# Fitting a nanobody to L-dopachrome isomerase

How can a binder grip a surface where small nonpolar patches lie among charged and polar groups? Covering the patches sheds water favorably, but any polar group buried along the way needs a new partner. On this L-dopachrome isomerase from Cyanophyceae, the site spans helices rich in lysine and glutamate, a loop and part of a strand.

Target sequence: MPLIKVKTSVSTPEKSQIESLLKVLSAKLAQHTGKPESYVMKAFEAEVPMTFAGTTEPVCYLEIKSVGTMKPEQTKAMSQDFCQEINQFLNVPKNRIYIDSLHL

Starting nanobody: QVQLVESGGGLVQAGGSLRLSCAASGNIFSIHLMGWYRQTPGSQRELVATIFGGGGYSAGNTNYVDSVKGRFTISGDNAKNTVYLQMSSLKPEDTAVYYCNLLDIDRRGFKEYDYWGQGTQVTVSS

Co-folded model of the target and the binder:
Amino acid sequence: MPLIKVKTSVSTPEKSQIESLLKVLSAKLAQHTGKPESYVMKAFEAEVPMTFAGTTEPVCYLEIKSVGTMKPEQTKAMSQDFCQEINQFLNVPKNRIYIDSLHL
Amino acid sequence: QVQLVESGGGLVQAGGSLRLSCAASGNIFSIHLMGWYRQTPGSQRELVATIFGGGGYSAGNTNYVDSVKGRFTISGDNAKNTVYLQMSSLKPEDTAVYYCNLLDIDRRGFKEYDYWGQGTQVTVSS
């Protein structure tokens, strides 16, 4: 089962913004993997106590689990695309967005 | 709901061109992914090209398999809920059944709907 999990220290966004972000991430996952996946499990968690580089400034952790293999350049392109979307939706600086991808 | 109708397939000589169309009927959510896949007998469906439908179709929201980059172009017409695959410089190895795909994502955010067309044959003779 594909998984998209977002954890962030920012204040909880409006429900519609959360829904839009998760929909965009799901569609972009399918686009980059070349596999339109149904029933992607998606989760979003805000106001998580988090630190990075000794500060509590905004940070976001994105966990992606998907099926199949990807070349390193494809994984990099996907990660850059996800960083852009998270930055735009959550206003988290791109250098404070971490993406963990596991391809089975 | 949604039905996908492909058209534009056929027989063409190597070096030729074809334009595939996929019209989606029914209601499509604003955030969706459309694309083309192809399949030869005995193989899994392979990605050809996709276009992201979040807020309209634009060239910056496309993806292609390496073997078609520079030869194929995916585009969309938002008003007609239609995507196109312009295929140029066709090679015999492009011979396959081409399927249109729509991944449509529920307004409530957690349900994906995966639709496939019936497929259209493309045959490239040498």

All structures and binding effects here come from computation, not experiment. Numbering is sequential along each chain rather than by an antibody scheme. Each candidate makes one swap in the running best, initially the starting nanobody, and is compared with it.

## R108L

Problem: Binder R108, in CDR3, only grazes target E19. What happens with leucine here?

Solution: The candidate is predicted to bind far more weakly and is dropped. It cannot be placed reliably on the target. Arginine's charge or solubility may matter more than its faint contact suggests.

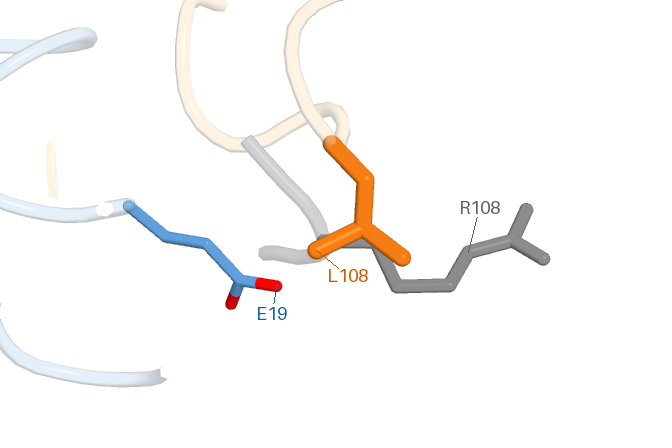
R108L near target E19, with the old side chain gray, the new one orange and target residues blue. The close-ups each come from a single predicted structure, whose polar contacts are dashed; the discussion ignores those that don't recur across predictions.

## D114I

Problem: In CDR3, binder D114 brushes target P36 and S38. How does isoleucine compare?

Solution: Tighter binding is predicted, making this the running best. I114 rests against target P36, E37 and S38, probably covering the proline better while removing a negative charge near E37. Elsewhere, binder T50, Y57 and S58 engage target Q31, Q88 and E85, respectively, while binder N61 loses target K28 and N101 loosens from P36.

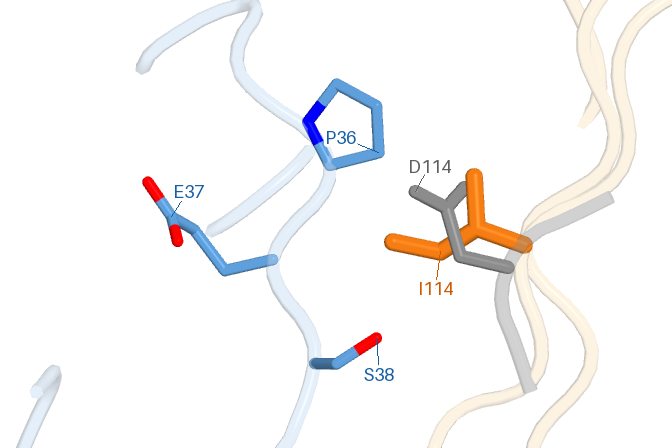
D114I with target P36, E37 and S38.

## F52L

Problem: Binder F52, in CDR2, lies against target V24, A27 and K28. What does the smaller leucine do?

Solution: This candidate is predicted to bind more tightly and becomes the running best, carrying F52L/D114I. L52 only skims target A27, K28 and Q31, and binder D66 loses its salt bridge to target K71. These contacts do not explain the gain; perhaps the ring crowded the helix.

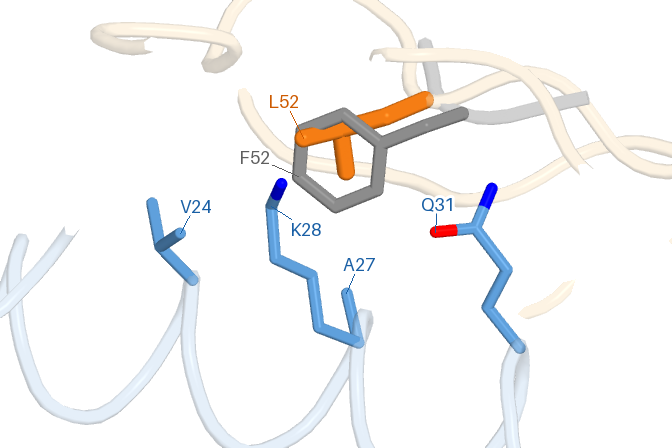
F52L with target V24, A27, K28 and Q31.

## I31Y

Problem: In CDR1, binder I31 sits against target S20, K23 and V24. How does tyrosine fare?

Solution: Predicted binding is much weaker, so isoleucine stays. Y31 keeps K23 and V24 but loses S20. A compact aliphatic group probably fits this helix face better than a long, rigid ring.

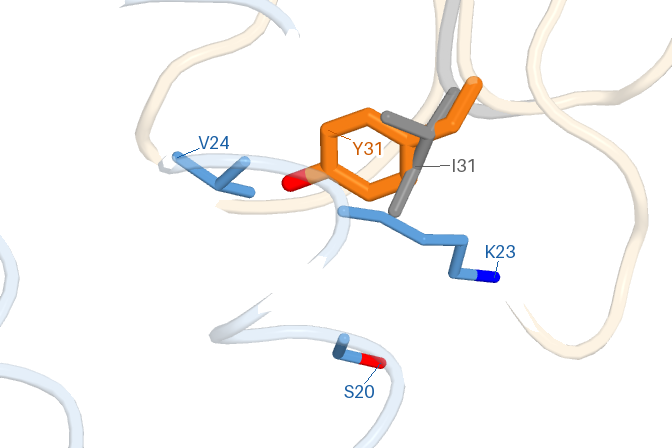
I31Y with target S20, K23 and V24.

## R107E

Problem: Binder R107, in CDR3, hydrogen-bonds through its backbone to target K23. What follows from reversing its charge?

Solution: The candidate is predicted to bind about as well, and the running best stands. E107 has only glancing contact with target E19 and K23. Apparently neither side chain contributes much.

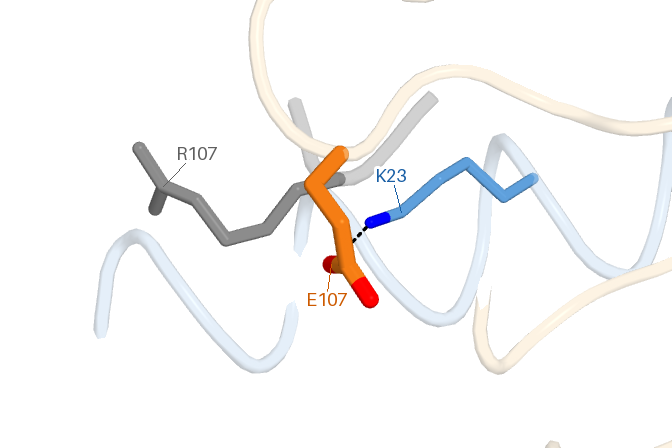
R107E beside target K23.

## K111E

Problem: In CDR3, binder K111 leans on target Y39 and hydrogen-bonds to it. What is the effect of glutamate?

Solution: Predicted binding is essentially unchanged, and lysine is retained. E111 makes no lasting target contact, suggesting that this design can spare the link to Y39.

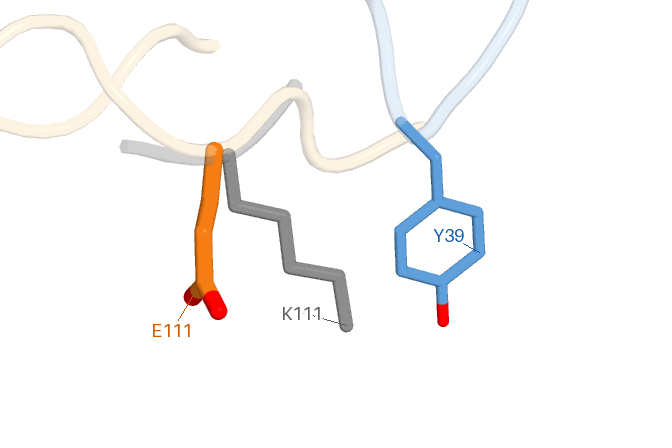
K111E beside target Y39.

## N101D

Problem: Binder N101, in CDR3, lightly touches target P36. How does the similarly shaped aspartate perform?

Solution: It is predicted to bind more weakly and is set aside. D101 touches P36 just as lightly, so the cost may come from placing an unpaired charge beside a nonpolar ring.

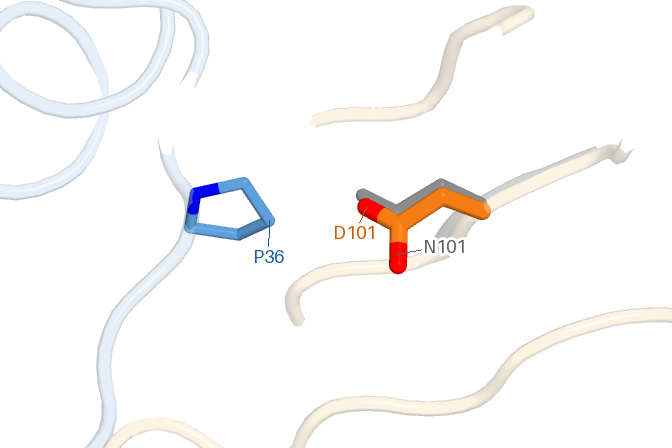
N101D beside target P36.

## I105L

Problem: In CDR3, binder I105 nestles against target K23 and A27. What changes with its isomer, leucine?

Solution: The prediction is weaker binding, so I105 remains. Leucine reaches the same residues, but hydrogen bonds vanish between binder G109's backbone and target K42, and between binder E112 and target V40's backbone. Isoleucine's branching near the backbone may help shape CDR3.

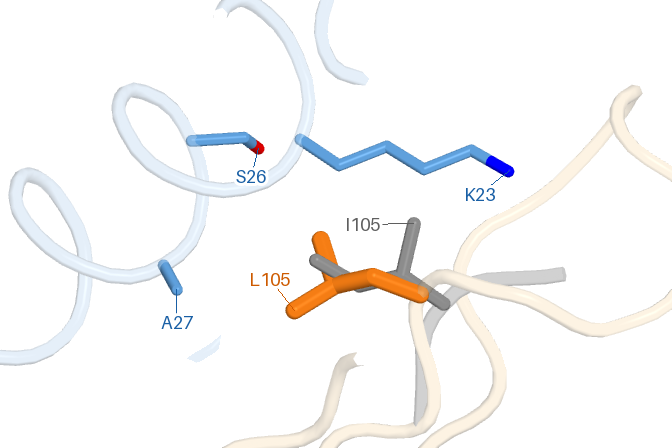
I105L with target K23, S26 and A27.

## L103I

Problem: Binder L103, also in CDR3, rests on target P36. What does isoleucine do here?

Solution: The candidate is predicted to bind far more weakly and is discarded. I103 still meets P36, while target Q31 gains contact with binder T50 and loses its hydrogen bond to binder N61's backbone. Altered branching may shift the interface, though these small changes hardly explain so large a loss.

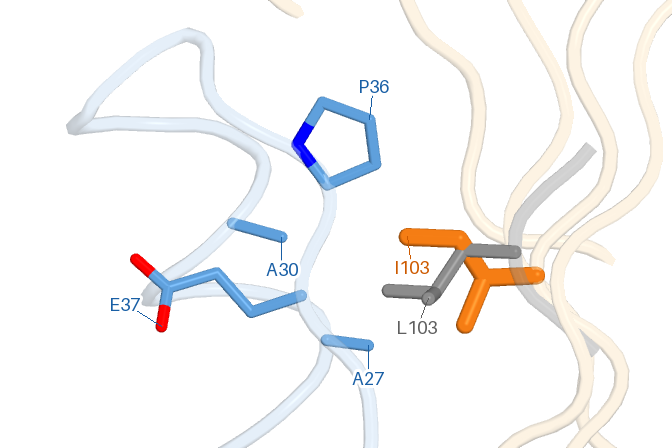
L103I with target A27, A30, P36 and E37.

## T50Q

Problem: In CDR2, binder T50 hydrogen-bonds to target Q31. How does the longer glutamine fare?

Solution: Much weaker binding is predicted, and threonine stays. No dependable binding arrangement emerges. Glutamine can form hydrogen bonds, but may be too long for the space.

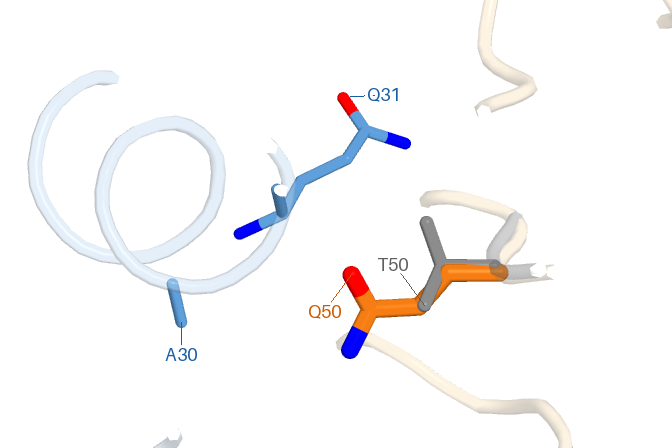
T50Q, laid onto the earlier design's pose, with target A30 and Q31.

## I105D

Problem: Binder I105 contacts target K23 and A27. What happens with a negatively charged aspartate?

Solution: This swap is predicted to weaken binding greatly and is not kept. D105 retains K23 and forms a salt bridge with target K42, but loses A27. The ion pair seemingly cannot replace isoleucine's nonpolar fit, which even leucine does not match.

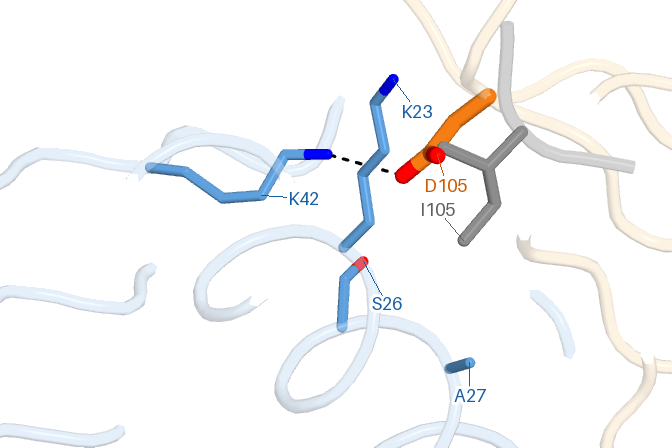
I105D with target K23, S26, A27 and K42.

## E112S

Problem: Binder E112, in CDR3, hydrogen-bonds to target S26 and the backbone of Y39 and V40, and through its own backbone to S38. It also lies against V40 and forms a salt bridge with K42. How does serine compare?

Solution: Predicted binding falls sharply, so the swap is dropped. The candidate's position on the target is uncertain. Serine is probably too short to bridge the helix and loop.

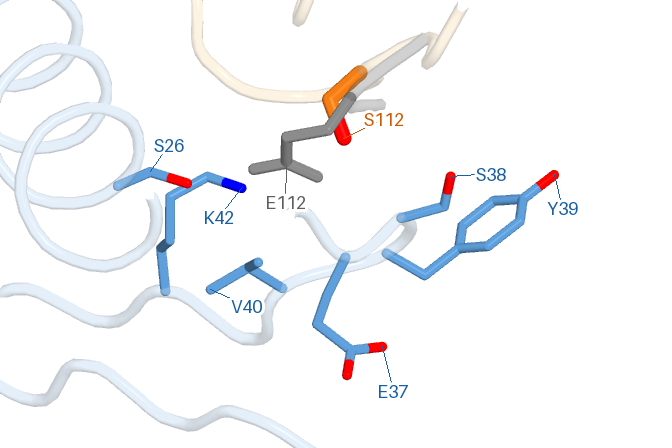
E112S, laid onto the earlier design's pose, with target S26, E37, S38, Y39, V40 and K42.

## E112L

Problem: Binder E112 combines those polar links with contact against target V40. What does leucine make of this setting?

Solution: It too is predicted to bind far more weakly, leaving the running best unchanged. Again, no reliable placement is found. Leucine offers bulk, but would likely cover polar groups without supplying hydrogen-bond partners.

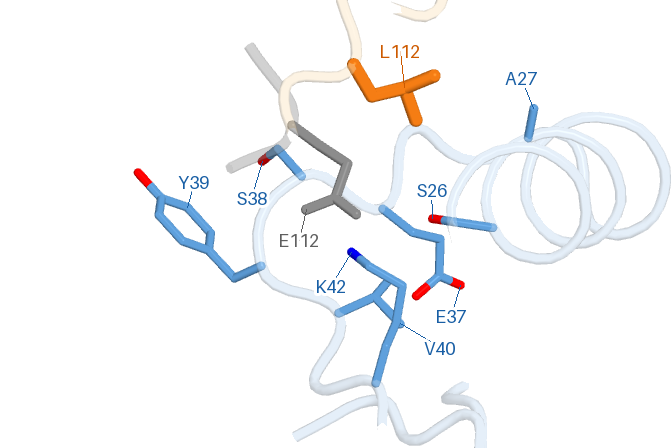
E112L with target S26, A27, E37, S38, Y39, V40 and K42.

## T50N

Problem: Binder T50 makes a hydrogen bond with target Q31. What is the effect of asparagine?

Solution: The candidate is predicted to bind more weakly and is not adopted. N50 presses against Q31, bonding to its side chain and backbone. Binder S58, D66 and F110 gain target K28, K71 and E19, respectively, but binder I31 loses target S20 and K111 loses Y39. Like glutamine, this amide may fit less easily than threonine, displacing contacts elsewhere.

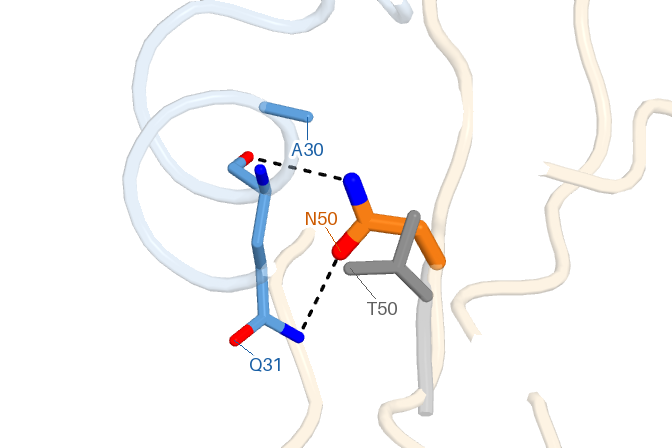
T50N with target A30 and Q31.

## E112Q

Problem: Binder E112 links target S26, the S38–V40 stretch and K42. What happens with glutamine, similar in length but neutral?

Solution: Binding is predicted to tighten, and F52L/E112Q/D114I becomes the running best. Q112 keeps the S26 hydrogen bond, adds one to target E37's backbone, and lies against S38 with a backbone-to-backbone bond. The K42 salt bridge and the bonds to Y39 and V40 disappear, as does binder K111's hydrogen bond to Y39. Taken with serine and leucine, this suggests that reach and hydrogen bonding matter more than charge.

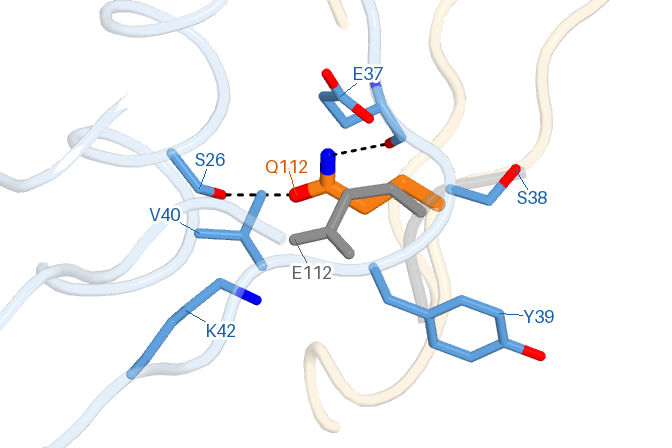
E112Q with target S26, E37, S38, Y39, V40 and K42.

## K111E alongside Q112

Problem: Binder K111 now rests against target Y39 without a hydrogen bond. How does glutamate fare in this context?

Solution: This time weaker binding is predicted, so lysine stays. E111 has no persistent target contact, although binder Q112 gains contact with target V40 and a hydrogen bond to K42. The Y39 contact may matter more once position 112 is neutral.

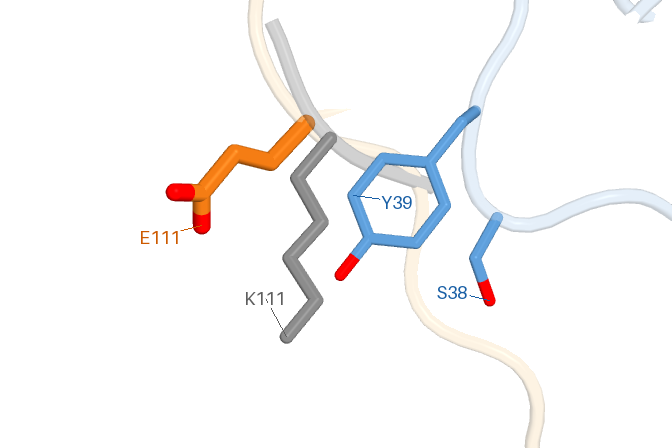
K111E with target S38 and Y39.

## What this target wants

The best design overall carries F52L/E112Q/D114I. It is predicted to bind far more tightly than the starting nanobody, with a confidently modelled interface.

Final nanobody: QVQLVESGGGLVQAGGSLRLSCAASGNIFSIHLMGWYRQTPGSQRELVATILGGGGYSAGNTNYVDSVKGRFTISGDNAKNTVYLQMSSLKPEDTAVYYCNLLDIDRRGFKQYIYWGQGTQVTVSS

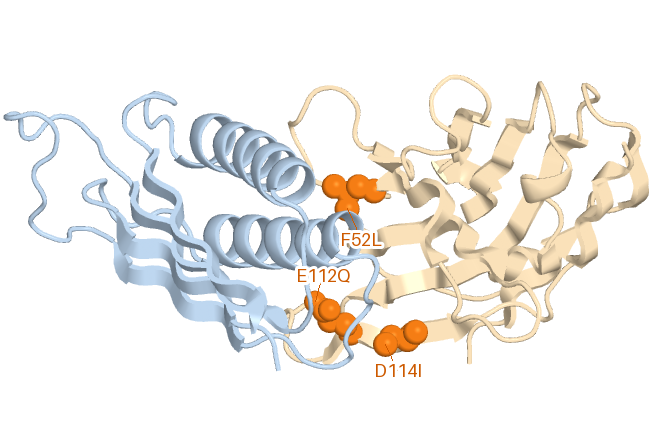
The whole final complex, with the target pale blue, the binder pale orange and side chains that differ from the start as orange spheres.

Along the target's S20–Q31 helix, the predictions favor aliphatic side chains: isoleucine at binder 31 and 105, and leucine rather than phenylalanine at 52. Target Q31 is best met by the small, polar binder T50, supported by the untested N61 and N63.

At the target's G34–V40 loop, they favor isoleucine at binder 114, leucine at 103, neutral asparagine at 101 and lysine at 111. Binder 112 calls for a long hydrogen-bonding side chain, with glutamine the best tried. Arginine is preferred at binder 108, which pairs with target E19 in the final model, whereas 107 tolerates charge reversal. Binder Y37 and L47 at target G34, and Y57 and S58 at the target's E85–F89 stretch, also contribute contacts but are untested.

The predictions argue against tyrosine at binder 31, amides at 50, aspartate at 101 or 105, serine or leucine at 112, and treating leucine and isoleucine as interchangeable. Here, computed binding appears to depend more on side-chain fit than on adding salt bridges.